The binder covers an edge strand of its target, a methyltransferase type 11 domain-containing protein from Bacteroidota, together with a neighboring hydrophobic patch formed by helices and loops. All structures and binding changes described here are a model's predictions rather than experimental observations.

The target sequence is: MTTGELPPELRKIPFRTVISMEVIEHLYSPRTFAAFVRSILEANGGGRFILTTPYHGYLKNLSIALAGKADRHYSALWEGGHIKFWSRRTLAILLREAGFRNMAFTGAGRIPYLWRHMVFSAETPAAAEVRACDPAAEP

The starting binder sequence is: QSRLERLHERAVRIRRQFVREFGDLPEDAAFLVAIADDGTPYYFVLINGEVRYIYDDDGTLLRAIQ

This is the structural model for those sequences.
């Protein structure tokens, strides 16, 4: 889907930020999703994409395996469960491939490299230029 | 964090309203927030990775997309 499929009254809205919390781990087509987000931000000069998803990484996966908890962690029998298991690297590749730049990563929960979740922030190239001119964002 | 928490709570309210108006939410449904340059949030409901419903911050359904 592109911004051209939005209702006419919404096509003119200059979206500057898109927030996706605990979504991308459930998507069959994450590239289509990332392309949609990019398109609505770029339609009116660019912006920022902020997303969260569970963290997966080498040390965390090793720890899960050593504790014997793979079946609990990757609950295959749960039909509403996760179908994608994103690492920092694979999520960065997805976002870069979709055309995002200036990526930032924050882990959340537990301790570093055993984080429960990760937060990624990325910008369209136009947002990087616009952001350099804007003095501050509100909390 | 505080703004993200408020946006999350509003998204939960919109999800409940959606279920009340249209019945059960499909398991593959997801919500995202798109924020305009004036700070106005819009709540998009995705089904199978496609936007199908758009709500405003008051919970009014602005559009249903087939």
């Amino acid at each position: 889907m592109t911004t051209g499929e939005l209702p006419p009254e919404l096509r003119k809205i200059p979206f500057r930020t898109v927030i996706s919390m605990e979504v991308i781990e459930h998507l069959y087509s994450p590239r289509t999703f990332a392309a949609f987000v990019r398109s609505i931000l770029e339609a009116n000069g660019g912006g920022r994409f902020i997303l969260t998803t569970p963290y997966h990484g080498y040390l965390k996966n090793l720890s899960i395996a050593l504790a014997g908890k793979a079946d609990r962690h990757y609950s295959a029998l749960w039909e509403g469960g996760h179908i994608k298991f994103w690492s920092r690297r694979t999520l960065a590749i997805l976002l870069r491939e979709a055309g995002f730049r200036n990526m930032a990563f924050t882990g959340a929960g537990r301790i570093p490299y055993l984080w429960r979740h990760m937060v990624f922030s990325a910008e369209t190239p136009a947002a990087a230029e616009v952001r350099a001119c804007d003095p501050a964002a509100e909390p | 964090q505080s703004r993200l928490e408020r946006l999350h709570e509003r998204a939960v309210r919109i999800r409940r309203q959606f279920v009340r108006e249209f019945g059960d939410l499909p398991e593959d449904a997801a919500f995202l927030v798109a924020i305009a340059d004036d700070g106005t949030p819009y709540y998009f409901v995705l089904i199978n990775g496609e936007v199908r419903y758009i709500y405003d911050d008051d919970g009014t359904l602005l559009r249903a997309i087939q």

Binder strand 1 pairs with the target through backbone hydrogen bonds, V33 to I19 and I35 to R16 and T17, and binder D37 extends the pairing to P14. Binder helix 1 rests against target I19 and M21, while side chains from the binder's sheet cover target L10, F15, V18, F33 and F36. Each variant is built on, and compared with, the incumbent, the best design so far.

The first variant combines L32->K in strand 1 with D37->E in the following loop, and is predicted to destabilize the complex severely. Binder L32 originally contacts target V18 and F33, and D37 lies against P14 and R16. No reliable binding arrangement emerges for the variant, so its contacts cannot be read. Placing a charge among hydrophobic residues is a plausible cause, though the two mutations are not separated.

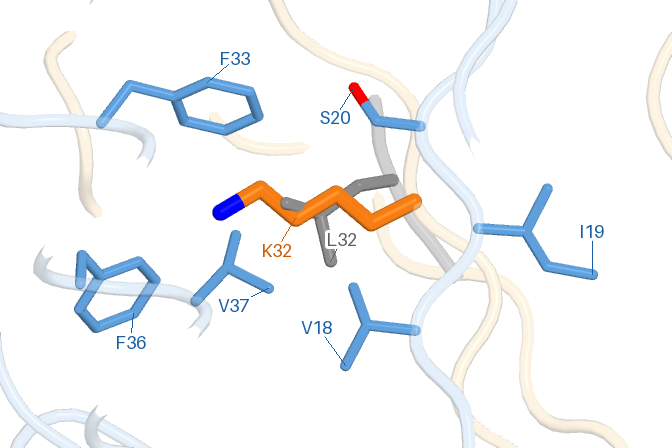
Binder L32->K near target V18, F33 and F36, with the old side chain gray, the new one orange and target residues blue. Throughout, dashed lines are the polar contacts of just the one model drawn; a bond that most other predictions lack is treated as absent in the text.

Pairing I54->Y in strand 3 with L62->D in strand 4 leaves predicted binding essentially unchanged. The tyrosine keeps the isoleucine's contact with target L10, reaches P7 and hydrogen-bonds to E9, while the aspartate gives up the leucine's marginal contact with E9 and L10. The added interactions bring no net benefit, and the starting design remains the incumbent.

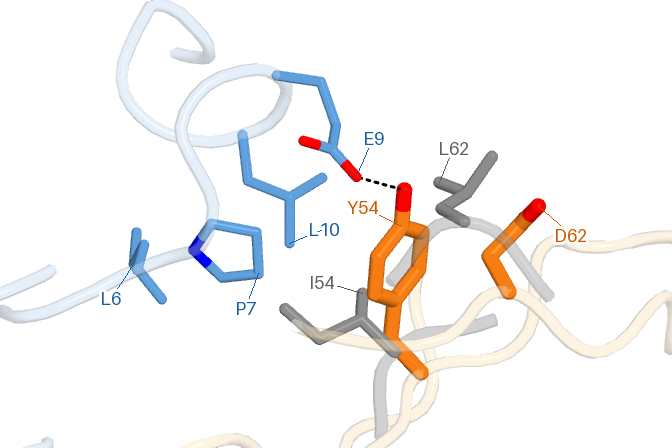
Binder I54->Y and L62->D beside target P7, E9 and L10.

F18->H, in helix 1, is predicted to boost binding. Neither residue makes a persistent contact with the target, so the interface does not explain the gain; an effect on the binder's own fold is possible. This variant becomes the incumbent.

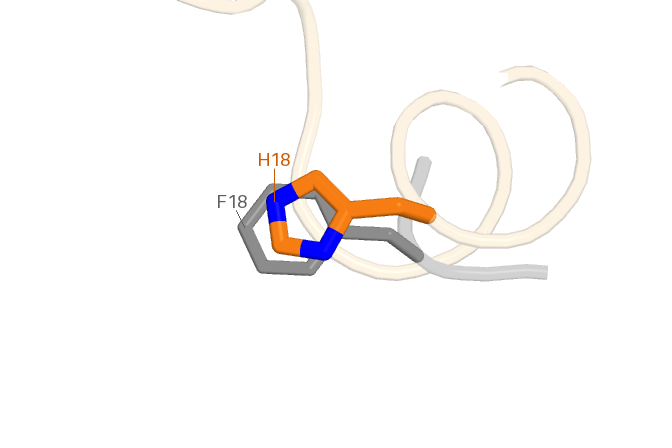
Binder F18->H, with no target residue near enough to be drawn.

With L32->Y, the binder is expected to be much weaker. The incumbent's leucine touches target V18, F33 and F36. Tyrosine keeps V18 and F33 and reaches S20, but loses F36, as do binder F44 and L46. The ring is probably too bulky for this site, and a new salt bridge from binder D37 to target R16 does not compensate.

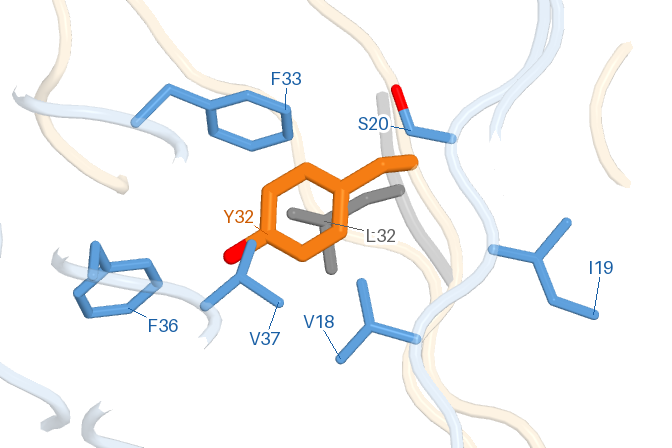
Binder L32->Y among target V18, S20, F33 and F36.

L32->V together with V51->Y is computed to be about neutral. The smaller residue at 32 retains target F33 and trades V18 and F36 for S20. In strand 3, the tyrosine keeps the F36 contact, lies along target E5, L6 and P7, and hydrogen-bonds to the backbone of E5 and L6, while binder R63 loses a salt bridge to target E9. Gains and losses may cancel, and neither mutation is kept.

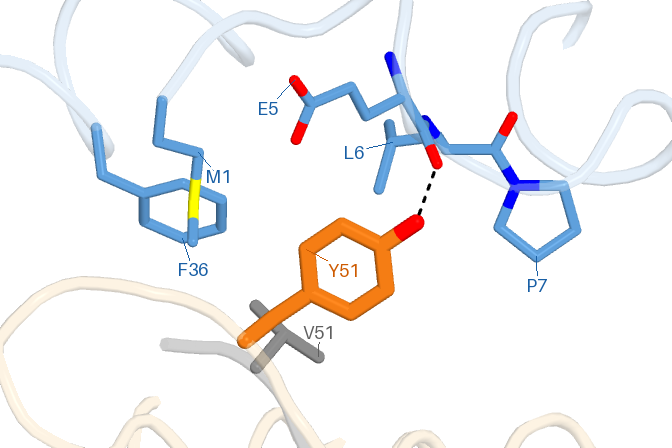
Binder V51->Y near target E5, L6, P7 and F36.

A29->V, in the loop before strand 1, has no appreciable effect on predicted binding. Alanine makes no lasting target contact, and valine only grazes target L27. Although binder D28 gains a hydrogen bond to the backbone of target Y28, the position appears peripheral and the incumbent stands.

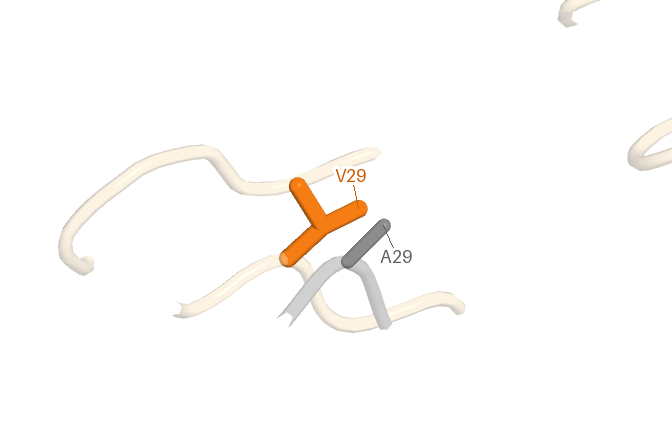
Binder A29->V, with no target residue within drawing range.

A variant carrying E27->Y and E50->W is expected to bind about as well as the incumbent. The loop tyrosine settles against target E79 and G80, which the glutamate only brushed. In strand 3, tryptophan exchanges a contact with target M1 for T2 and E5. These probably flexible, exposed regions seem to offer large rings little reward, and both mutations are dropped.

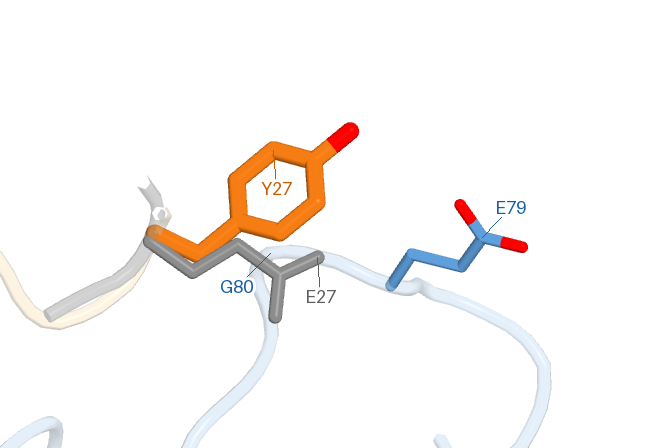
Binder E27->Y beside target E79 and G80.

The combination of A34->Q and G49->T is computed to be highly unfavorable. In strand 1, glutamine extends the alanine's contact with target F15 to V18. Threonine replaces a loop glycine that scarcely met the target and now touches F36, which binder L32 and F44 both lose. A polar amide in a hydrophobic site could be costly, but so could the loss of glycine's flexibility.

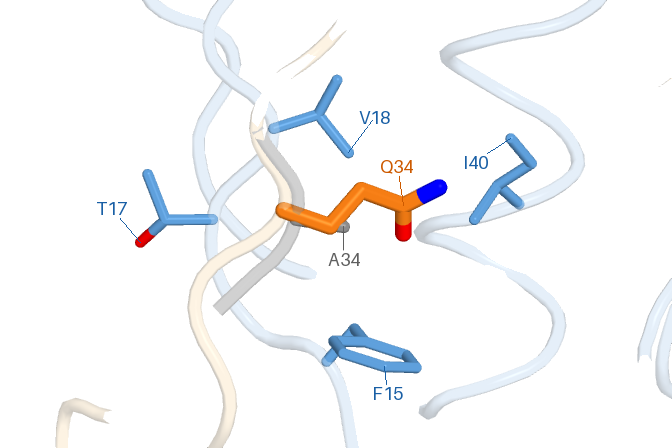
Binder A34->Q near target F15, V18 and I40.

F31->I with A34->L, both in strand 1, is predicted to stabilize the complex. Position 31 is only marginally in contact before and after, whereas leucine at 34 reaches beyond target F15 to V18 and I40. Binder L32 shifts from target V18 and F36 to S20, F44 also leaves F36, and L4 gains target V119. Better nonpolar filling at 34 is the likeliest explanation, although neither mutation is tested alone. Both pass into the new incumbent.

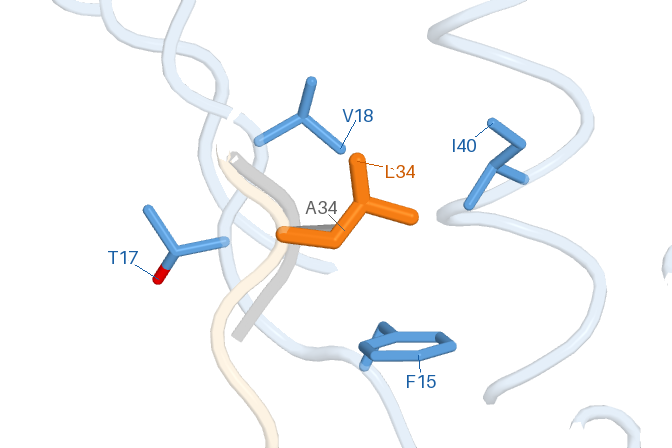
Binder A34->L near target F15, V18 and I40.

Introducing A30->P and A36->V at opposite ends of strand 1 is predicted to diminish binding sharply. Proline preserves the alanine's contact with target V23. Valine presses against target I13, P14 and F15, which alanine only skims. The closer contact may represent crowding beside the strand pairing, though the proline's backbone restriction could also contribute.

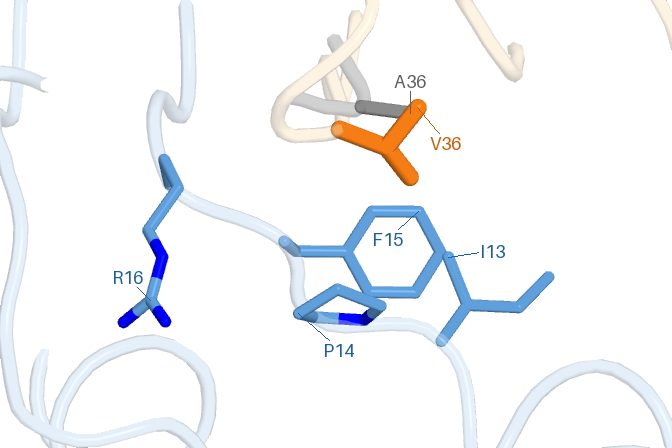
Binder A36->V against target I13, P14 and F15.

When A30->P is accompanied instead by L34->F, the result is expected to be a weaker binder. Proline again touches target V23, and phenylalanine adds F36 to the leucine's contacts with F15, V18 and I40. Since no contact is lost, the cause is unclear: the ring may overfill the site, or the proline may be a liability in both variants that carry it.

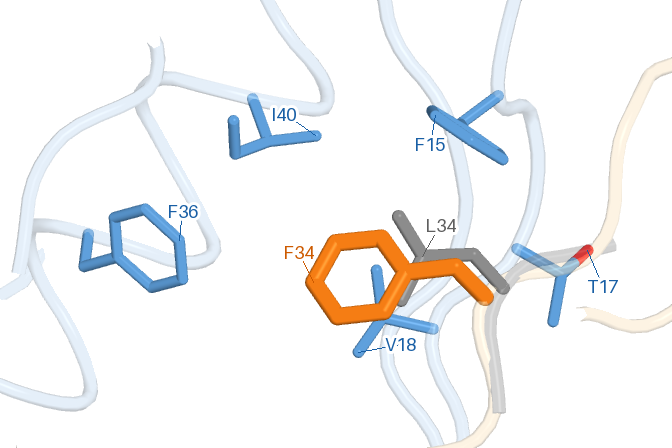
Binder L34->F among target F15, V18, F36 and I40.

On its own, A36->F is computed to be unfavorable. Where alanine made only glancing contact, the ring spreads over target L10, I13, P14 and F15. Binder Y42 loses I13 and F15, and L34 loses I40, which suggests that the phenylalanine displaces existing packing. Gains elsewhere, including the salt bridge from binder D37 to target R16, do not offset this.

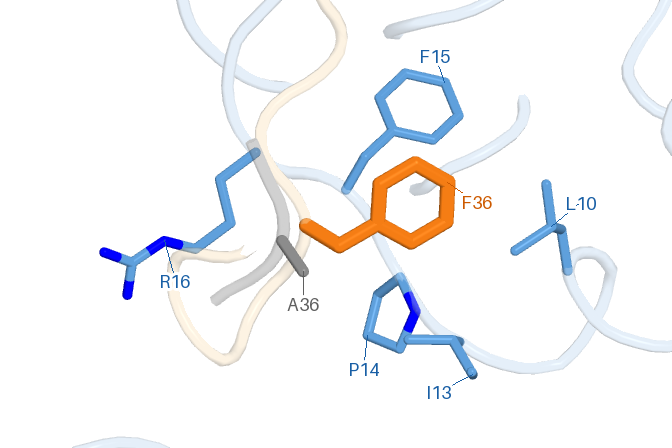
Binder A36->F against target L10, I13, P14 and F15.

A36->G combined with E50->D is expected to give a stronger binder. Glycine, like alanine, lies only lightly against the target's I13 to F15 segment, and now also skims R16. The glutamate at 50 hardly reached target T2 and T3, but the shorter aspartate hydrogen-bonds to the T2 backbone. Binder V51 adds a backbone hydrogen bond to T2 and touches T3, and Y42 gains target L10, although L34 loses target I40 and R63 its salt bridge to E9. Relief of crowding and capture of the target's N-terminus may both contribute, and the variant becomes the incumbent.

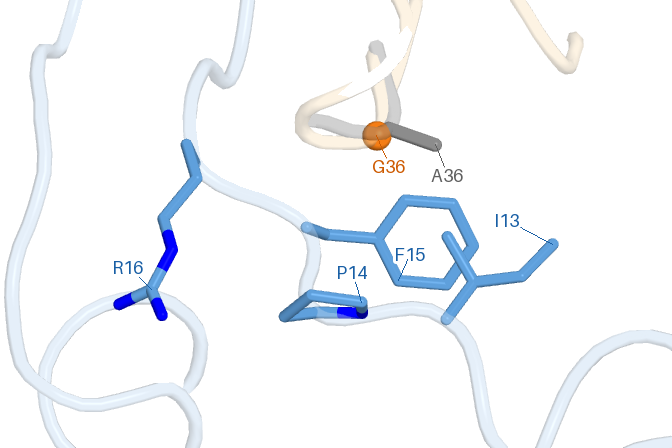
Binder A36->G beside target I13, P14, F15 and R16.

G36->V is then predicted to destabilize the complex. Valine bears on target P14 and F15 more firmly than glycine, yet binder D50 and V51 lose their hold on target T2 and T3. This single mutation shows that glycine is favored over valine here, and agrees with the phenylalanine result in suggesting that there is little room for a side chain.

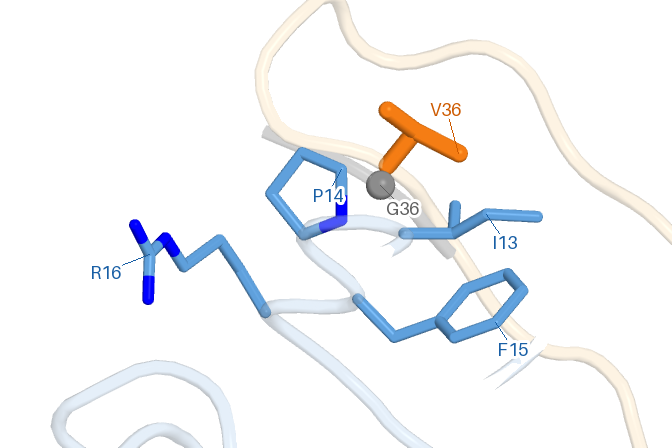
Binder G36->V beside target P14 and F15.

A variant with A11->M in helix 1 and V33->P in strand 1 is predicted to diminish binding greatly. Methionine makes fuller contact with target M21 than alanine did. Proline touches target I19 and retains backbone hydrogen bonding to it, but lacks an amide hydrogen and can act only as an acceptor. A compromised strand pairing is the probable cause, though the methionine is not tested separately. The contacts with target T2 and T3 also disappear.

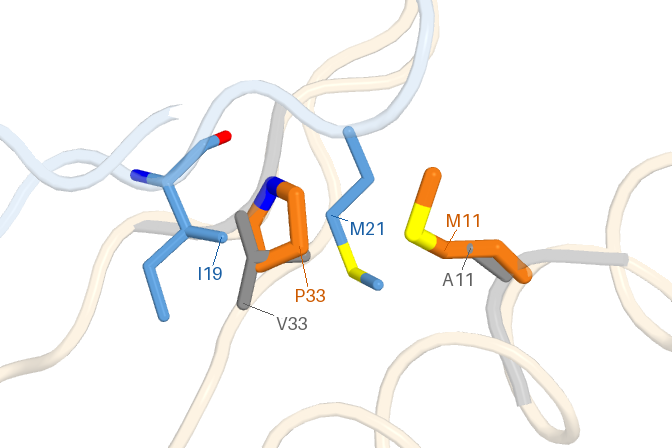
Binder V33->P and A11->M near target I19 and M21.

L32->F is computed to be strongly unfavorable. The ring adds target V18 and F36 to the leucine's S20 and F33, but binder F44 loses target F15, and the hydrogen bonds to target T2 break. Because phenylalanine fares as poorly as tyrosine did, while the valine-containing variant was neutral, aromatic bulk seems a better explanation than the tyrosine hydroxyl.

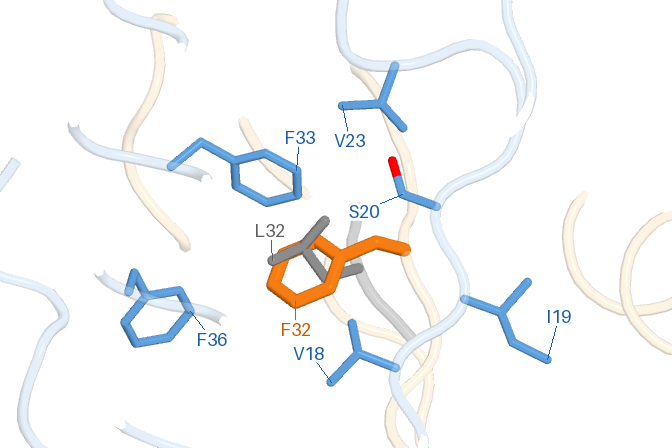
Binder L32->F among target V18, S20, F33 and F36.

Making I35->V and G36->V together is expected to yield a weaker binder. Valine at 35 keeps the backbone hydrogen bonds to target R16 and T17 but loses the isoleucine's contact with I19. Valine at 36 pushes against target I13, P14 and F15, and the T2 and T3 contacts are again lost. G36->V is unfavorable by itself, so no separate cost can be assigned to position 35.

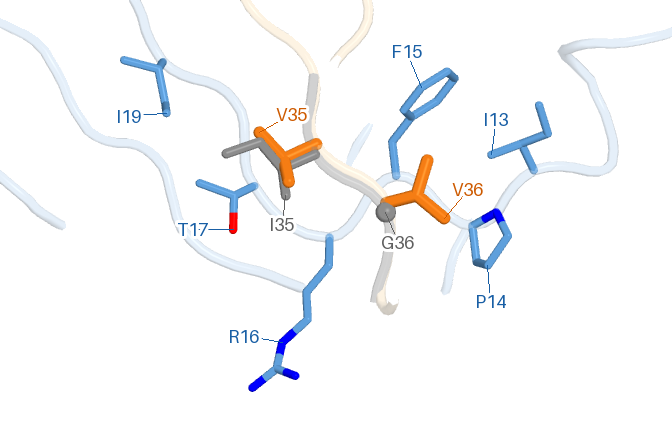
Binder I35->V and G36->V along target I13, P14, F15, R16, T17 and I19.

In strand 2, F44->L is predicted to diminish binding. Phenylalanine spans target L6 and F15, whereas leucine touches L10 instead. Binder L34 gains target L6 and I40, but V51 loses T2 and T3, and R63 loses P7. The broad ring probably covers this part of the patch better than leucine can, and the incumbent is retained.

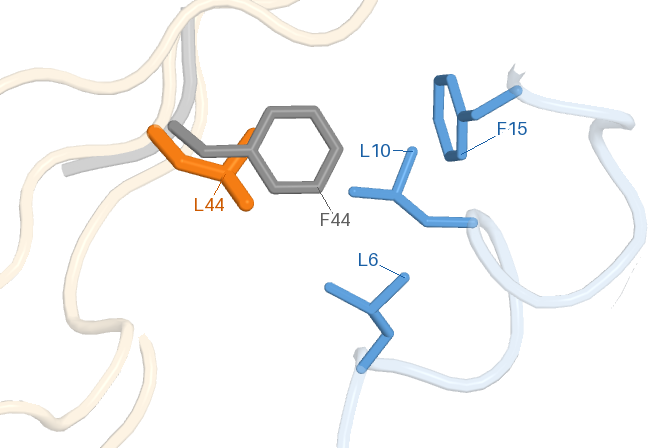
Binder F44->L near target L6, L10 and F15.

The best design overall therefore carries F18->H, F31->I, A34->L, A36->G and E50->D. It is expected to be a much stronger binder than the starting design, and its interface is modelled with confidence.

Its sequence is: QSRLERLHERAVRIRRQHVREFGDLPEDAAILVLIGDDGTPYYFVLINGDVRYIYDDDGTLLRAIQ

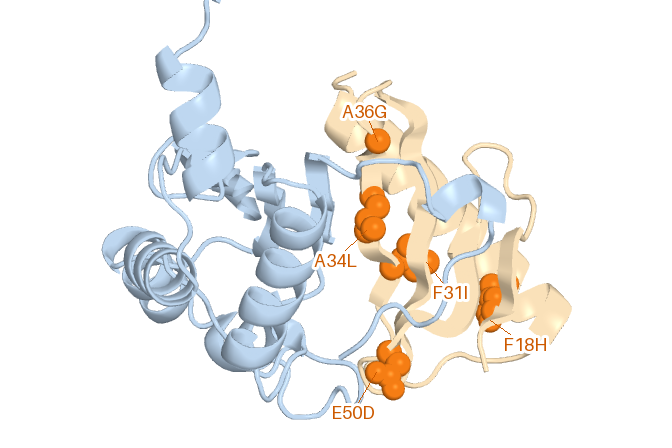
The final complex, with the target pale blue, the binder pale orange and side chains that differ from the start as orange spheres.

For this target, the predictions favor an intact backbone pairing between binder V33, I35 and D37 and the target segment from P14 to I19, supported by binder L4 and H8 over target M21. The side chains facing the hydrophobic patch need to match the available space. Position 32 suits a modest aliphatic residue against target F33, position 34 suits leucine against F15 and V18, and position 36 suits glycine beside P14. Aromatic residues belong on strand 2, where binder Y42 and F44 cover target L6, L10, I13 and F15. The best design also has aspartate at 50, which joins V51 in holding the target's N-terminus, and histidine at 18, whose benefit is unexplained.

The clearest things to avoid are aromatic rings at 32 and branched or bulky residues at 36. Charge at 32, glutamine or phenylalanine at 34, and proline in strand 1 are also suspect, although each appears only alongside another mutation. Larger side chains at the rim bring no predicted gain, and in the center the predictions favor a close fit over additional contacts.